Mutating a nanobody against a fungal ADF-H domain

The target is an ADF-H domain-containing protein from sordariomyceta, possibly a single domain of it: MLGCHHPSAMNGLDAPEIAAAYEAVRSDKDTTNWLLVSHAAGSGQKLTLSRTGSGGVAELSSALDDAQVQYGYARVEYANDKESRRVKFVLVVWIGEGTGVMRKARVSVESGDVKRALAHHSIAVTASDRADLDEGDLVARLRKVGGADYNGGRG

The starting nanobody, numbered sequentially like the target: QVQLQESGGGLVQAGGSLRLSCAASRSIDPNLARNWYRQPPGMQRELVATILRSGRPVYADSVKGRFTISRDRARNTVYLQMNSLKPEDTGVYYCNAGKIPFISPGYPNYWGQGTQVTVSS

Folding the sequences together gives this model.
């Protein structure tokens, strides 16, 4: 049967470290609120969990490497109104300006696999500049798509 | 300093069971995950199972359905129940409390000394 597909085993996304970090970021009981997936050193095309943290999108943005393609996943919390707050999740596709042409060419397919592994996110942002990850701008984008969220769009 | 002590390793026939224990010398920051790693002969250390602050377990695909991680908070102890053991489960098993699976400056990261598990065919 030629249709059997195992993408996670081929690129490292099935690693339990990534699953554990993802569950931690999604949990409101855990202070971890971002994770970063990068290529493993010396491994070719294999992705691995390289960092996590609790300092939000600003800390994630600081951890990005201008010489790499990296994938971030962050919990973003913002005031919905005076009495309620929203929690949303952002996927970041980081394409550092110093990244080689051959590495950049793999991003389209690779990011699809990452999006499936980190499936619960409200927006995905492709960025080559840290200014693209300004938290205020991300929150504004999250507010615009919030009505299409879960449970009939009750925001 | 927190010390972690593994116990429960040994020699077992394929298909058998073992229960590993990881006792901490004192209470550990609940924000640190509690983890089991193993190092098979001639291979790199790999994450086997994690129990998060929430109590949610995460497992490597190779052990899902056979291994169960659990925690006794009152005893500062984490367990790994290993059922249906296979020769490929042979290795040194290490318990760990730390950020998953990332070592960051300024974050505690505690390791036990390891316990040998040998599964004979």
């Amino acid at each position: 049967m030629l249709g059997c597909h195992h993408p996670s085993a081929m690129n490292g996304l099935d690693a339990p470290e990534i699953a554990a970090a993802y569950e931690a970021v999604r949990s409101d009981k855990d202070t971890t609120n971002w994770l970063l997936v990068s290529h493993a050193a010396g491994s070719g095309q294999k992705l691995t969990l390289s960092r996590t943290g609790s300092g939000g999108v600003a800390e994630l943005s600081s951890a990005l490497d201008d010489a790499q393609v990296q994938y971030g996943y962050a919990r973003v919390e913002y005031a919905n109104d005076k009495e309620s707050r929203r929690v949303k999740f952002v996927l970041v596709v980081w394409i550092g300006e110093g990244t080689g042409v051959m590495r950049k060419a793999r991003v389209s397919v690779e990011s699809g696999d990452v999006k499936r592994a980190l499936a619960h996110h409200s927006i995905a942002v492709t960025a080559s500049d840290r200014a693209d990850l300004d938290e205020g701008d991300l929150v504004a984008r999250l507010r615009k798509v919030g009505g299409a969220d879960y449970n009939g769009g009750r925001g | 300093q927190v010390q972690l002590q593994e116990s429960g390793g040994g020699l077992v026939q394929a298909g058998g069971s073992l229960r590993l224990s990881c006792a901490a010398s004192r209470s550990i920051d609940p924000n640190l995950a509690r983890n089991w790693y193993r190092q098979p002969p001639g291979m790199q250390r790999e994450l086997v199972a994690t129990i998060l602050r929430s109590g949610r377990p995460v497992y490597a695909d190779s052990v899902k359905g056979r291994f169960t991680i659990s925690r006794d908070r009152a005893r500062n102890t984490v367990y790994l129940q290993m059922n249906s053991l296979k020769p490929e489960d042979t290795g040194v098993y290490y318990c760990n409390a730390g950020k998953i699976p990332f070592i960051s400056p300024g974050y505690p990261n505690y390791w036990g000394q390891g316990t040998q598990v040998t599964v004979s065919s």

All structures here, and all verdicts on whether a mutation strengthens, weakens or maintains binding, are computed rather than measured.

The first variant is p.Thr50Ser, in the nanobody's CDR2, where threonine grazes Ala20 on a target helix. It scores far below the starting design, which remains the current lead. No reliable binding pose emerges. Serine lacks threonine's methyl group, which may help fill the space beside the alanine, though so faint a contact hardly explains so large a drop.

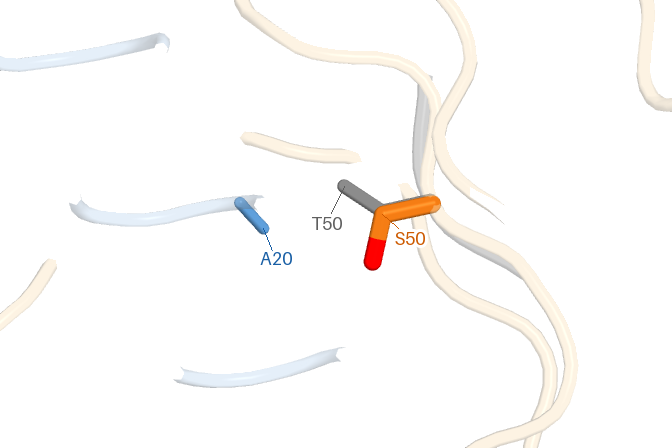
p.Thr50Ser near target Ala20, overlaid on the earlier pose, with the old side chain gray, the new one orange and target residues blue. Here and below, any dashes link polar atoms that lie close in one sampled model; the text goes by what most predictions agree on, which may be fewer bonds.

In CDR3, p.Ile100Val shortens a side chain that lightly touches target Glu17, Ala20, Leu49 and Thr52. The variant is predicted to bind more weakly and is dropped. Valine packs against Ala20, but with one carbon fewer it probably spans the gap between the target's helix and strand less well.

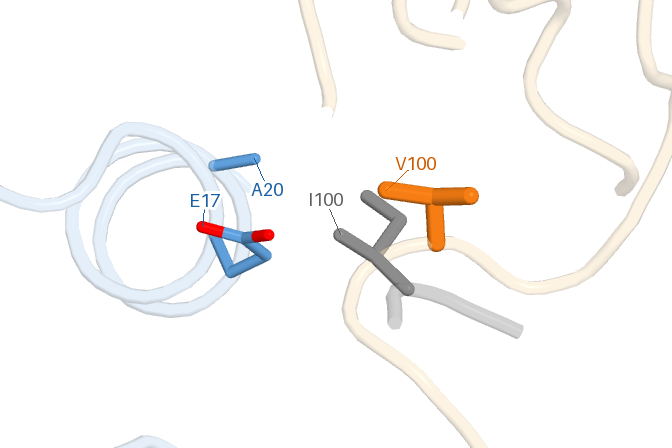
p.Ile100Val with target Glu17 and Ala20.

The mutation p.Asn31Arg replaces a CDR1 residue that brushes Thr31 in a target loop. It is predicted to be very harmful, so the current lead stays. The model cannot place this variant with confidence, perhaps because a long, charged side chain is hard to fit beside that loop.

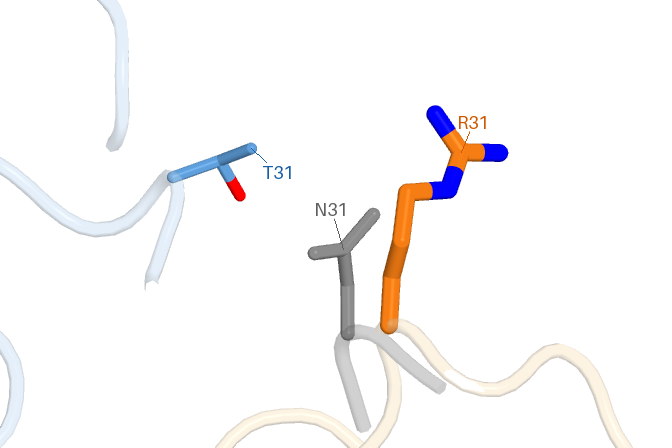
p.Asn31Arg with target Thr31.

With p.Pro101Thr, CDR3 gives up a proline that rests against target Glu17 and Leu49. This variant scores far below the current lead and is discarded. It has no dependable pose, and one possibility is that branched threonine suits the loop's shape poorly here.

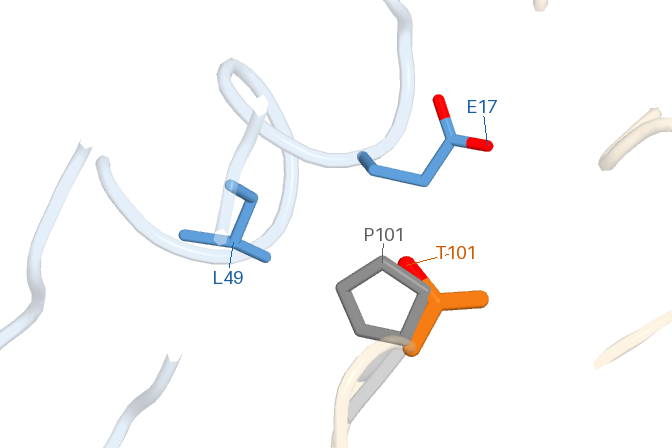
p.Pro101Thr with target Glu17 and Leu49.

Next, p.Ser54Tyr enlarges a CDR2 residue at the fringe of target Ser27 and Lys29. Predicted binding is much weaker, and serine is kept. No convincing complex forms, which suggests little room for a bulky side chain against this target loop.

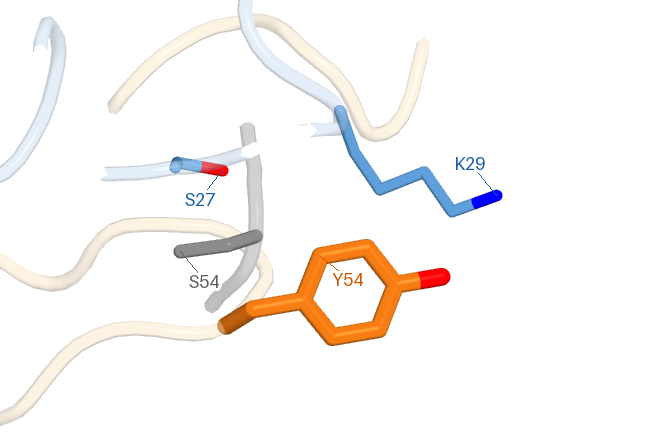
p.Ser54Tyr with target Ser27 and Lys29.

The variant p.Ile100Glu returns to the nanobody isoleucine that skims target Glu17, Ala20, Leu49 and Thr52. It scores far below the current lead and is set aside. Its placement is uncertain, but glutamate would bring a negative charge close to the target's Glu17 and onto a partly nonpolar patch, both likely to be costly.

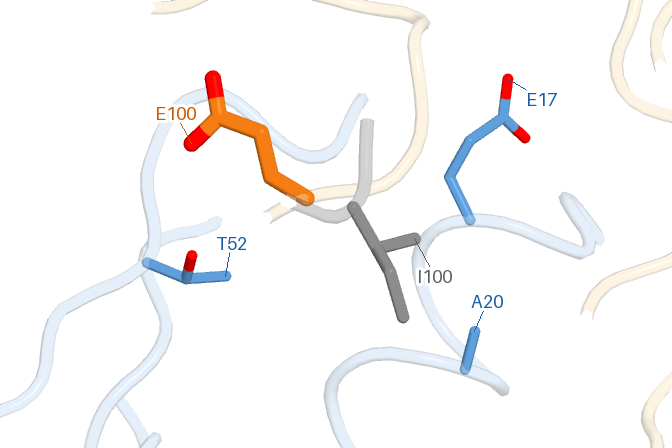
p.Ile100Glu overlaid on the earlier pose, with target Glu17, Ala20 and Thr52.

At the same spot between the target's helix and strand, p.Ile100Asn substitutes a neutral amide. The mutation is predicted to be severely harmful, and isoleucine stays. Again there is no trustworthy pose, so charge is probably not the whole story. Since valine costs less than either polar residue, the position appears to need hydrophobic bulk.

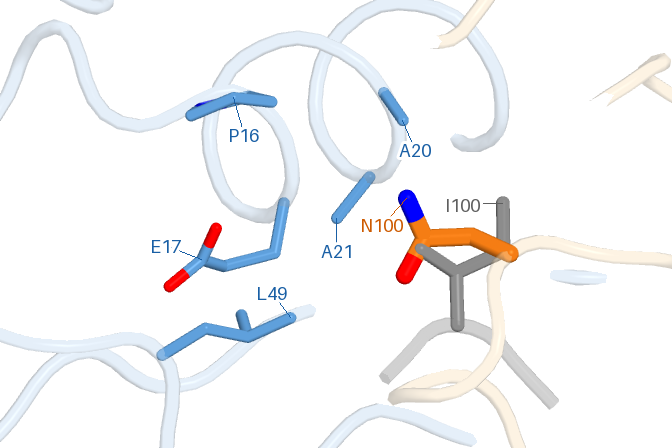
p.Ile100Asn with target Pro16, Glu17, Ala20, Ala21 and Leu49.

The combination p.Asn31Tyr + p.Arg53Ala + p.Val58Thr + p.Pro101Ser alters every CDR. In the current lead, Asn31 grazes target Thr31, Arg53 hydrogen bonds to the backbone of target Lys29, Val58 lies on target Pro16, Ala19 and Ala20, and Pro101 on target Glu17 and Leu49. The variant is predicted to bind far more weakly and is rejected. No clear pose results. A polar group on the nonpolar helix face could contribute, but no single mutation can be blamed.

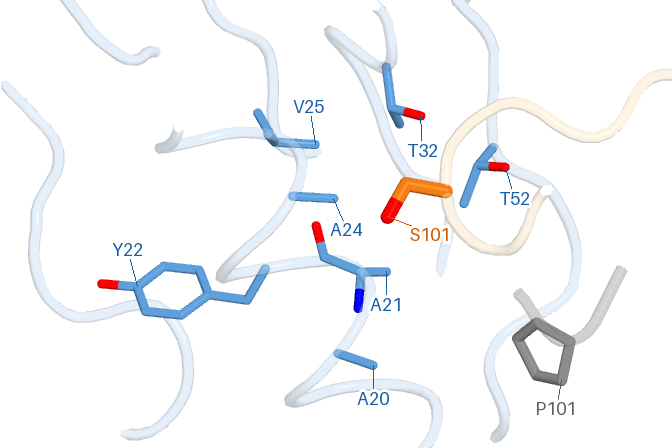
p.Pro101Ser overlaid on the earlier pose, with target residues including Ala20, Ala24, Thr32 and Thr52.

The mutation p.Ile103Val trims a CDR3 residue that has no consistent contact with the target. It is predicted to be helpful, and the variant becomes the current lead. Valine just reaches Ser50 on the target strand. That touch explains little, although a smaller side chain may let the loop settle closer.

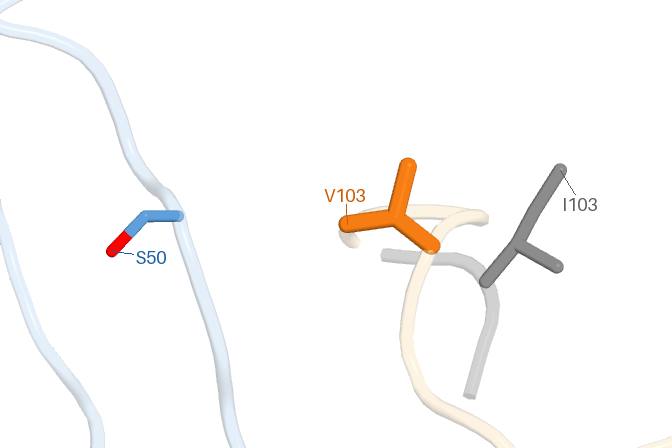
p.Ile103Val with target Ser50.

In p.Asn31Gly + p.Ser54Ile + p.Ser104Asn + p.Tyr107Trp, the old residues make only glancing contacts, respectively with target Thr31, the Ser27 and Lys29 pair, Thr52 and Ser54. The set scores far below the current lead and is not kept. The model finds no credible pose. Enlarging several residues at the rim may crowd the interface, but their effects cannot be separated.

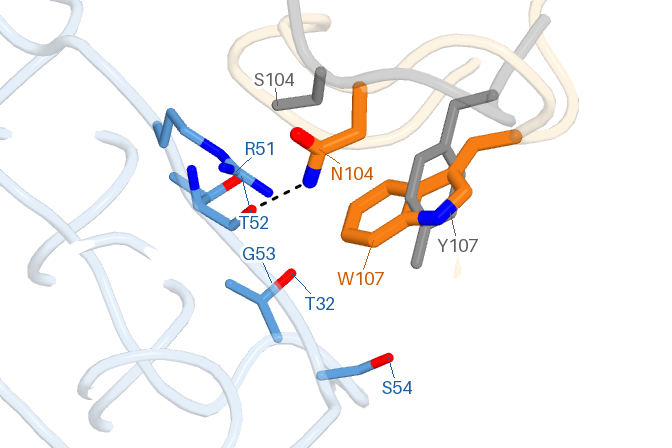
p.Tyr107Trp and p.Ser104Asn with target Thr32 and Arg51 through Ser54.

Then comes p.Asn31Thr + p.Arg53Gly + p.Pro101Gly + p.Phe102Asn. Nanobody Asn31 brushes target Thr31, Arg53 bonds to the backbone of target Lys29, Pro101 now packs along target Leu49, Ser50 and Arg51, and Phe102 has no stable partner. This variant is predicted to bind more tightly and takes over as the current lead.

The new Thr31 skims target Lys29 and Asp30, Gly53 makes no lasting contact, and Gly101 only grazes target Leu49 and Thr52. Asn102 hydrogen bonds to the backbone of target Ser50, packs on Arg51 and pairs backbone to backbone with Thr52. Elsewhere, nanobody Lys99 gains a salt bridge to target Asp30 and a hydrogen bond to target Thr31, while Val58 loses its packing on target Glu23. A more flexible CDR3 may align better with the target strand, but the credit belongs to the whole set.

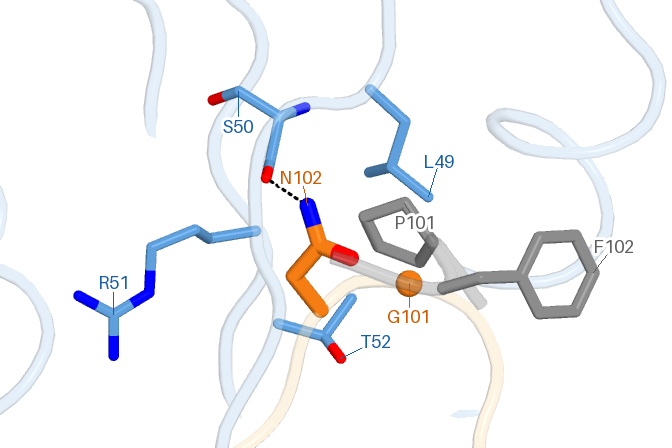
p.Pro101Gly and p.Phe102Asn with target Leu49, Ser50, Arg51 and Thr52.

With p.Tyr107Val, CDR3 loses an aromatic ring that lightly touches target Thr31 and Ser54. The result scores above the current lead and replaces it. Valine itself has no regular contact, but nanobody Asn102 now packs on target Thr52. The benefit is probably indirect, with less bulk letting the loop sit better.

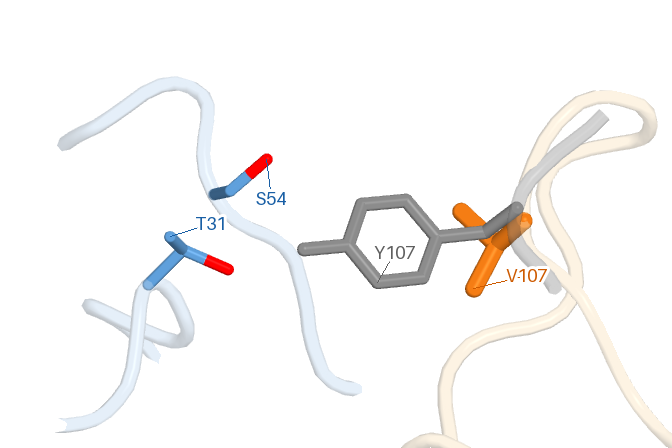
p.Tyr107Val with target Thr31 and Ser54.

The variant p.Thr50Arg + p.Leu52Asp + p.Ile100Leu + p.Val103Leu changes CDR2 and CDR3. Nanobody Thr50 packs on target Ala20, and Leu52 on target Glu23 and Ala24. Ile100 lies against target Glu17 and bonds through its backbone to Thr52, while Val103 grazes target Arg51. Together the mutations are predicted to be very harmful, and none is adopted. No reliable pose remains. Charges against the helix alanines, including an aspartate beside target Glu23, are plausible causes, though neither is tested alone.

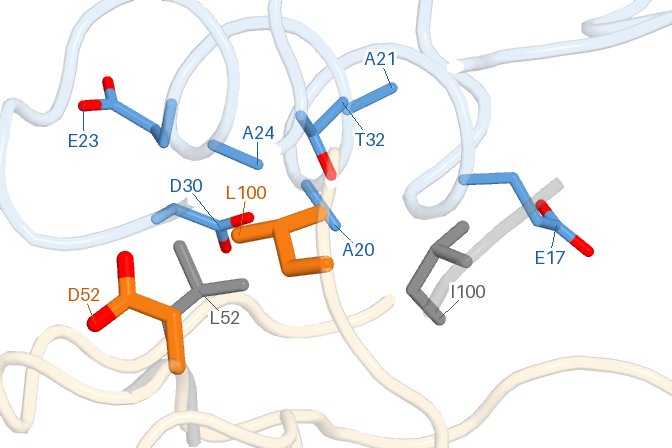
p.Ile100Leu and p.Leu52Asp overlaid on the earlier pose, with target residues including Glu17, Ala20, Glu23 and Ala24.

The mutation p.Lys99Asn replaces the CDR3 lysine that forms a salt bridge with target Asp30 and a hydrogen bond with target Thr31. Predicted binding is tighter, making this variant the current lead. Asparagine keeps the hydrogen bond and gives up the salt bridge. Nanobody Thr31 now packs on target Lys29 and Thr31, and the Gly53 backbone bonds to target Asp30, although Asn102 loses its packing on target Thr52. The shorter side chain may let CDR1 and CDR2 approach the target loop, which could be worth more than a surface salt bridge.

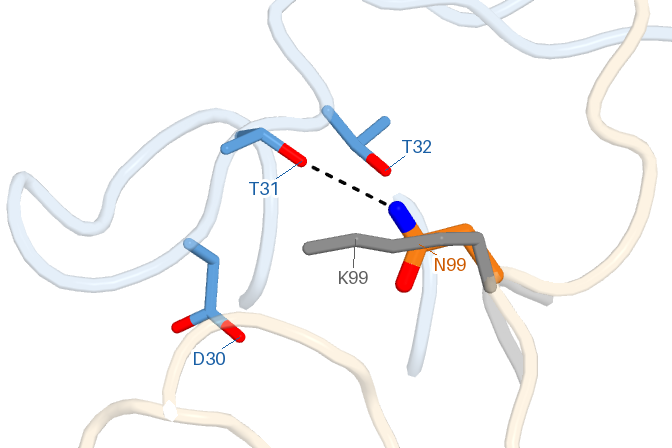
p.Lys99Asn with target Asp30, Thr31 and Thr32.

Larger side chains arrive with p.Thr31Tyr + p.Gly101Gln + p.Asn102Ile + p.Ser104Tyr. In the current lead, Thr31 rests on target Lys29 and Thr31, the backbones of Gly101 and Asn102 bond to target Thr52, and Ser104 hydrogen bonds to target Ser54 and Glu59. The variant scores far lower and is abandoned. It cannot be positioned confidently, possibly because the combined bulk keeps CDR3 from lying along the strand.

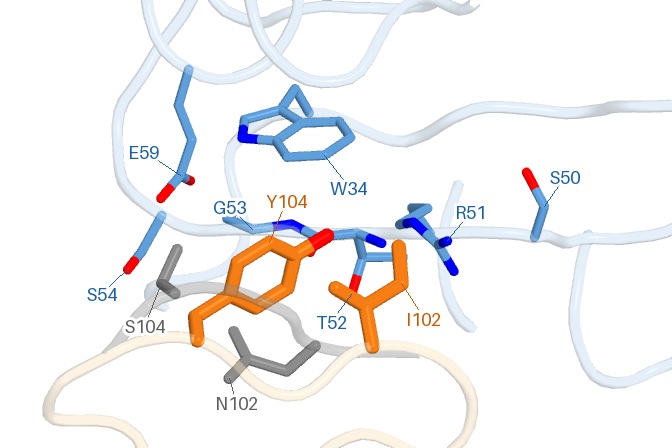
p.Ser104Tyr and p.Asn102Ile overlaid on the earlier pose, with target Trp34, Ser50 through Ser54, and Glu59.

On its own, p.Ser104Ile replaces the CDR3 serine that bonds to target Glu59 and to both the side chain and backbone of target Ser54. It is predicted to bind much more weakly, so the current lead stands. The nanobody shifts, isoleucine finds no steady partner, and the bonds from Asn99 to target Thr31 and from Gly101 and Asn102 to target Thr52 disappear. A small hydroxyl side chain seems to anchor the loop here.

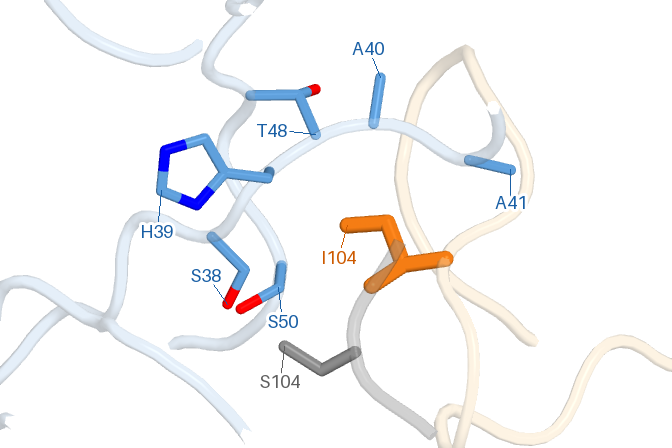
p.Ser104Ile with the earlier binder overlaid on the variant's pose, showing target Ser38 through Ala41, Thr48 and Ser50.

The best design overall carries p.Asn31Thr + p.Arg53Gly + p.Lys99Asn + p.Pro101Gly + p.Phe102Asn + p.Ile103Val + p.Tyr107Val. It scores far above the starting nanobody, and its interface is modelled with confidence.

Its sequence is: QVQLQESGGGLVQAGGSLRLSCAASRSIDPTLARNWYRQPPGMQRELVATILGSGRPVYADSVKGRFTISRDRARNTVYLQMNSLKPEDTGVYYCNAGNIGNVSPGVPNYWGQGTQVTVSS

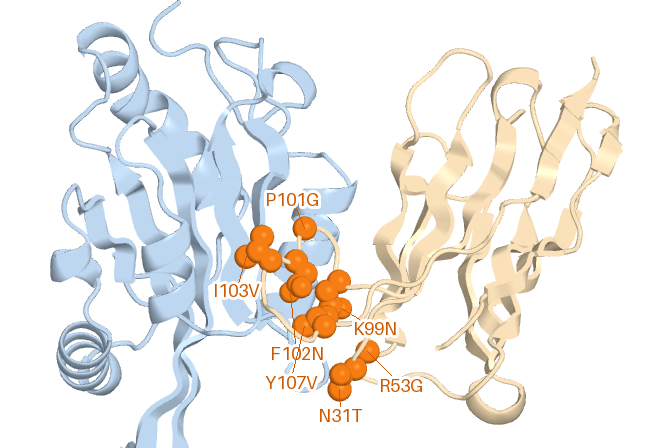
The final complex, with the target pale blue, the nanobody pale orange and side chains that differ from the start as orange spheres.

Against the target helix from Pro16 to Ala24, the predictions favor a largely nonpolar surface made of nanobody Leu47, Thr50, Leu52, Val58, Ala60 and Ile100, with Arg56 forming a salt bridge to target Glu23. Along the target strand, they favor a CDR3 whose backbone, from Ile100 to Val103, can hydrogen bond to Thr52. Val103 also packs on target Trp34 and Arg51, and the small, polar Ser104 holds target Ser54 and Glu59. At the target loop from Lys29 to Thr31, they favor compact nanobody residues: Thr31 for packing, Asn99 for a hydrogen bond, and Gly53 and Ser54 for backbone bonds to target Asp30.

The predictions argue against polar or shorter residues at nanobody position 100, serine at 50, threonine at 101, and bulky side chains at 31, 54 and 104. They also prefer valine to tyrosine at 107. Nanobody Asp61 still sits near the like charge of target Asp14, a possible liability that no variant tests.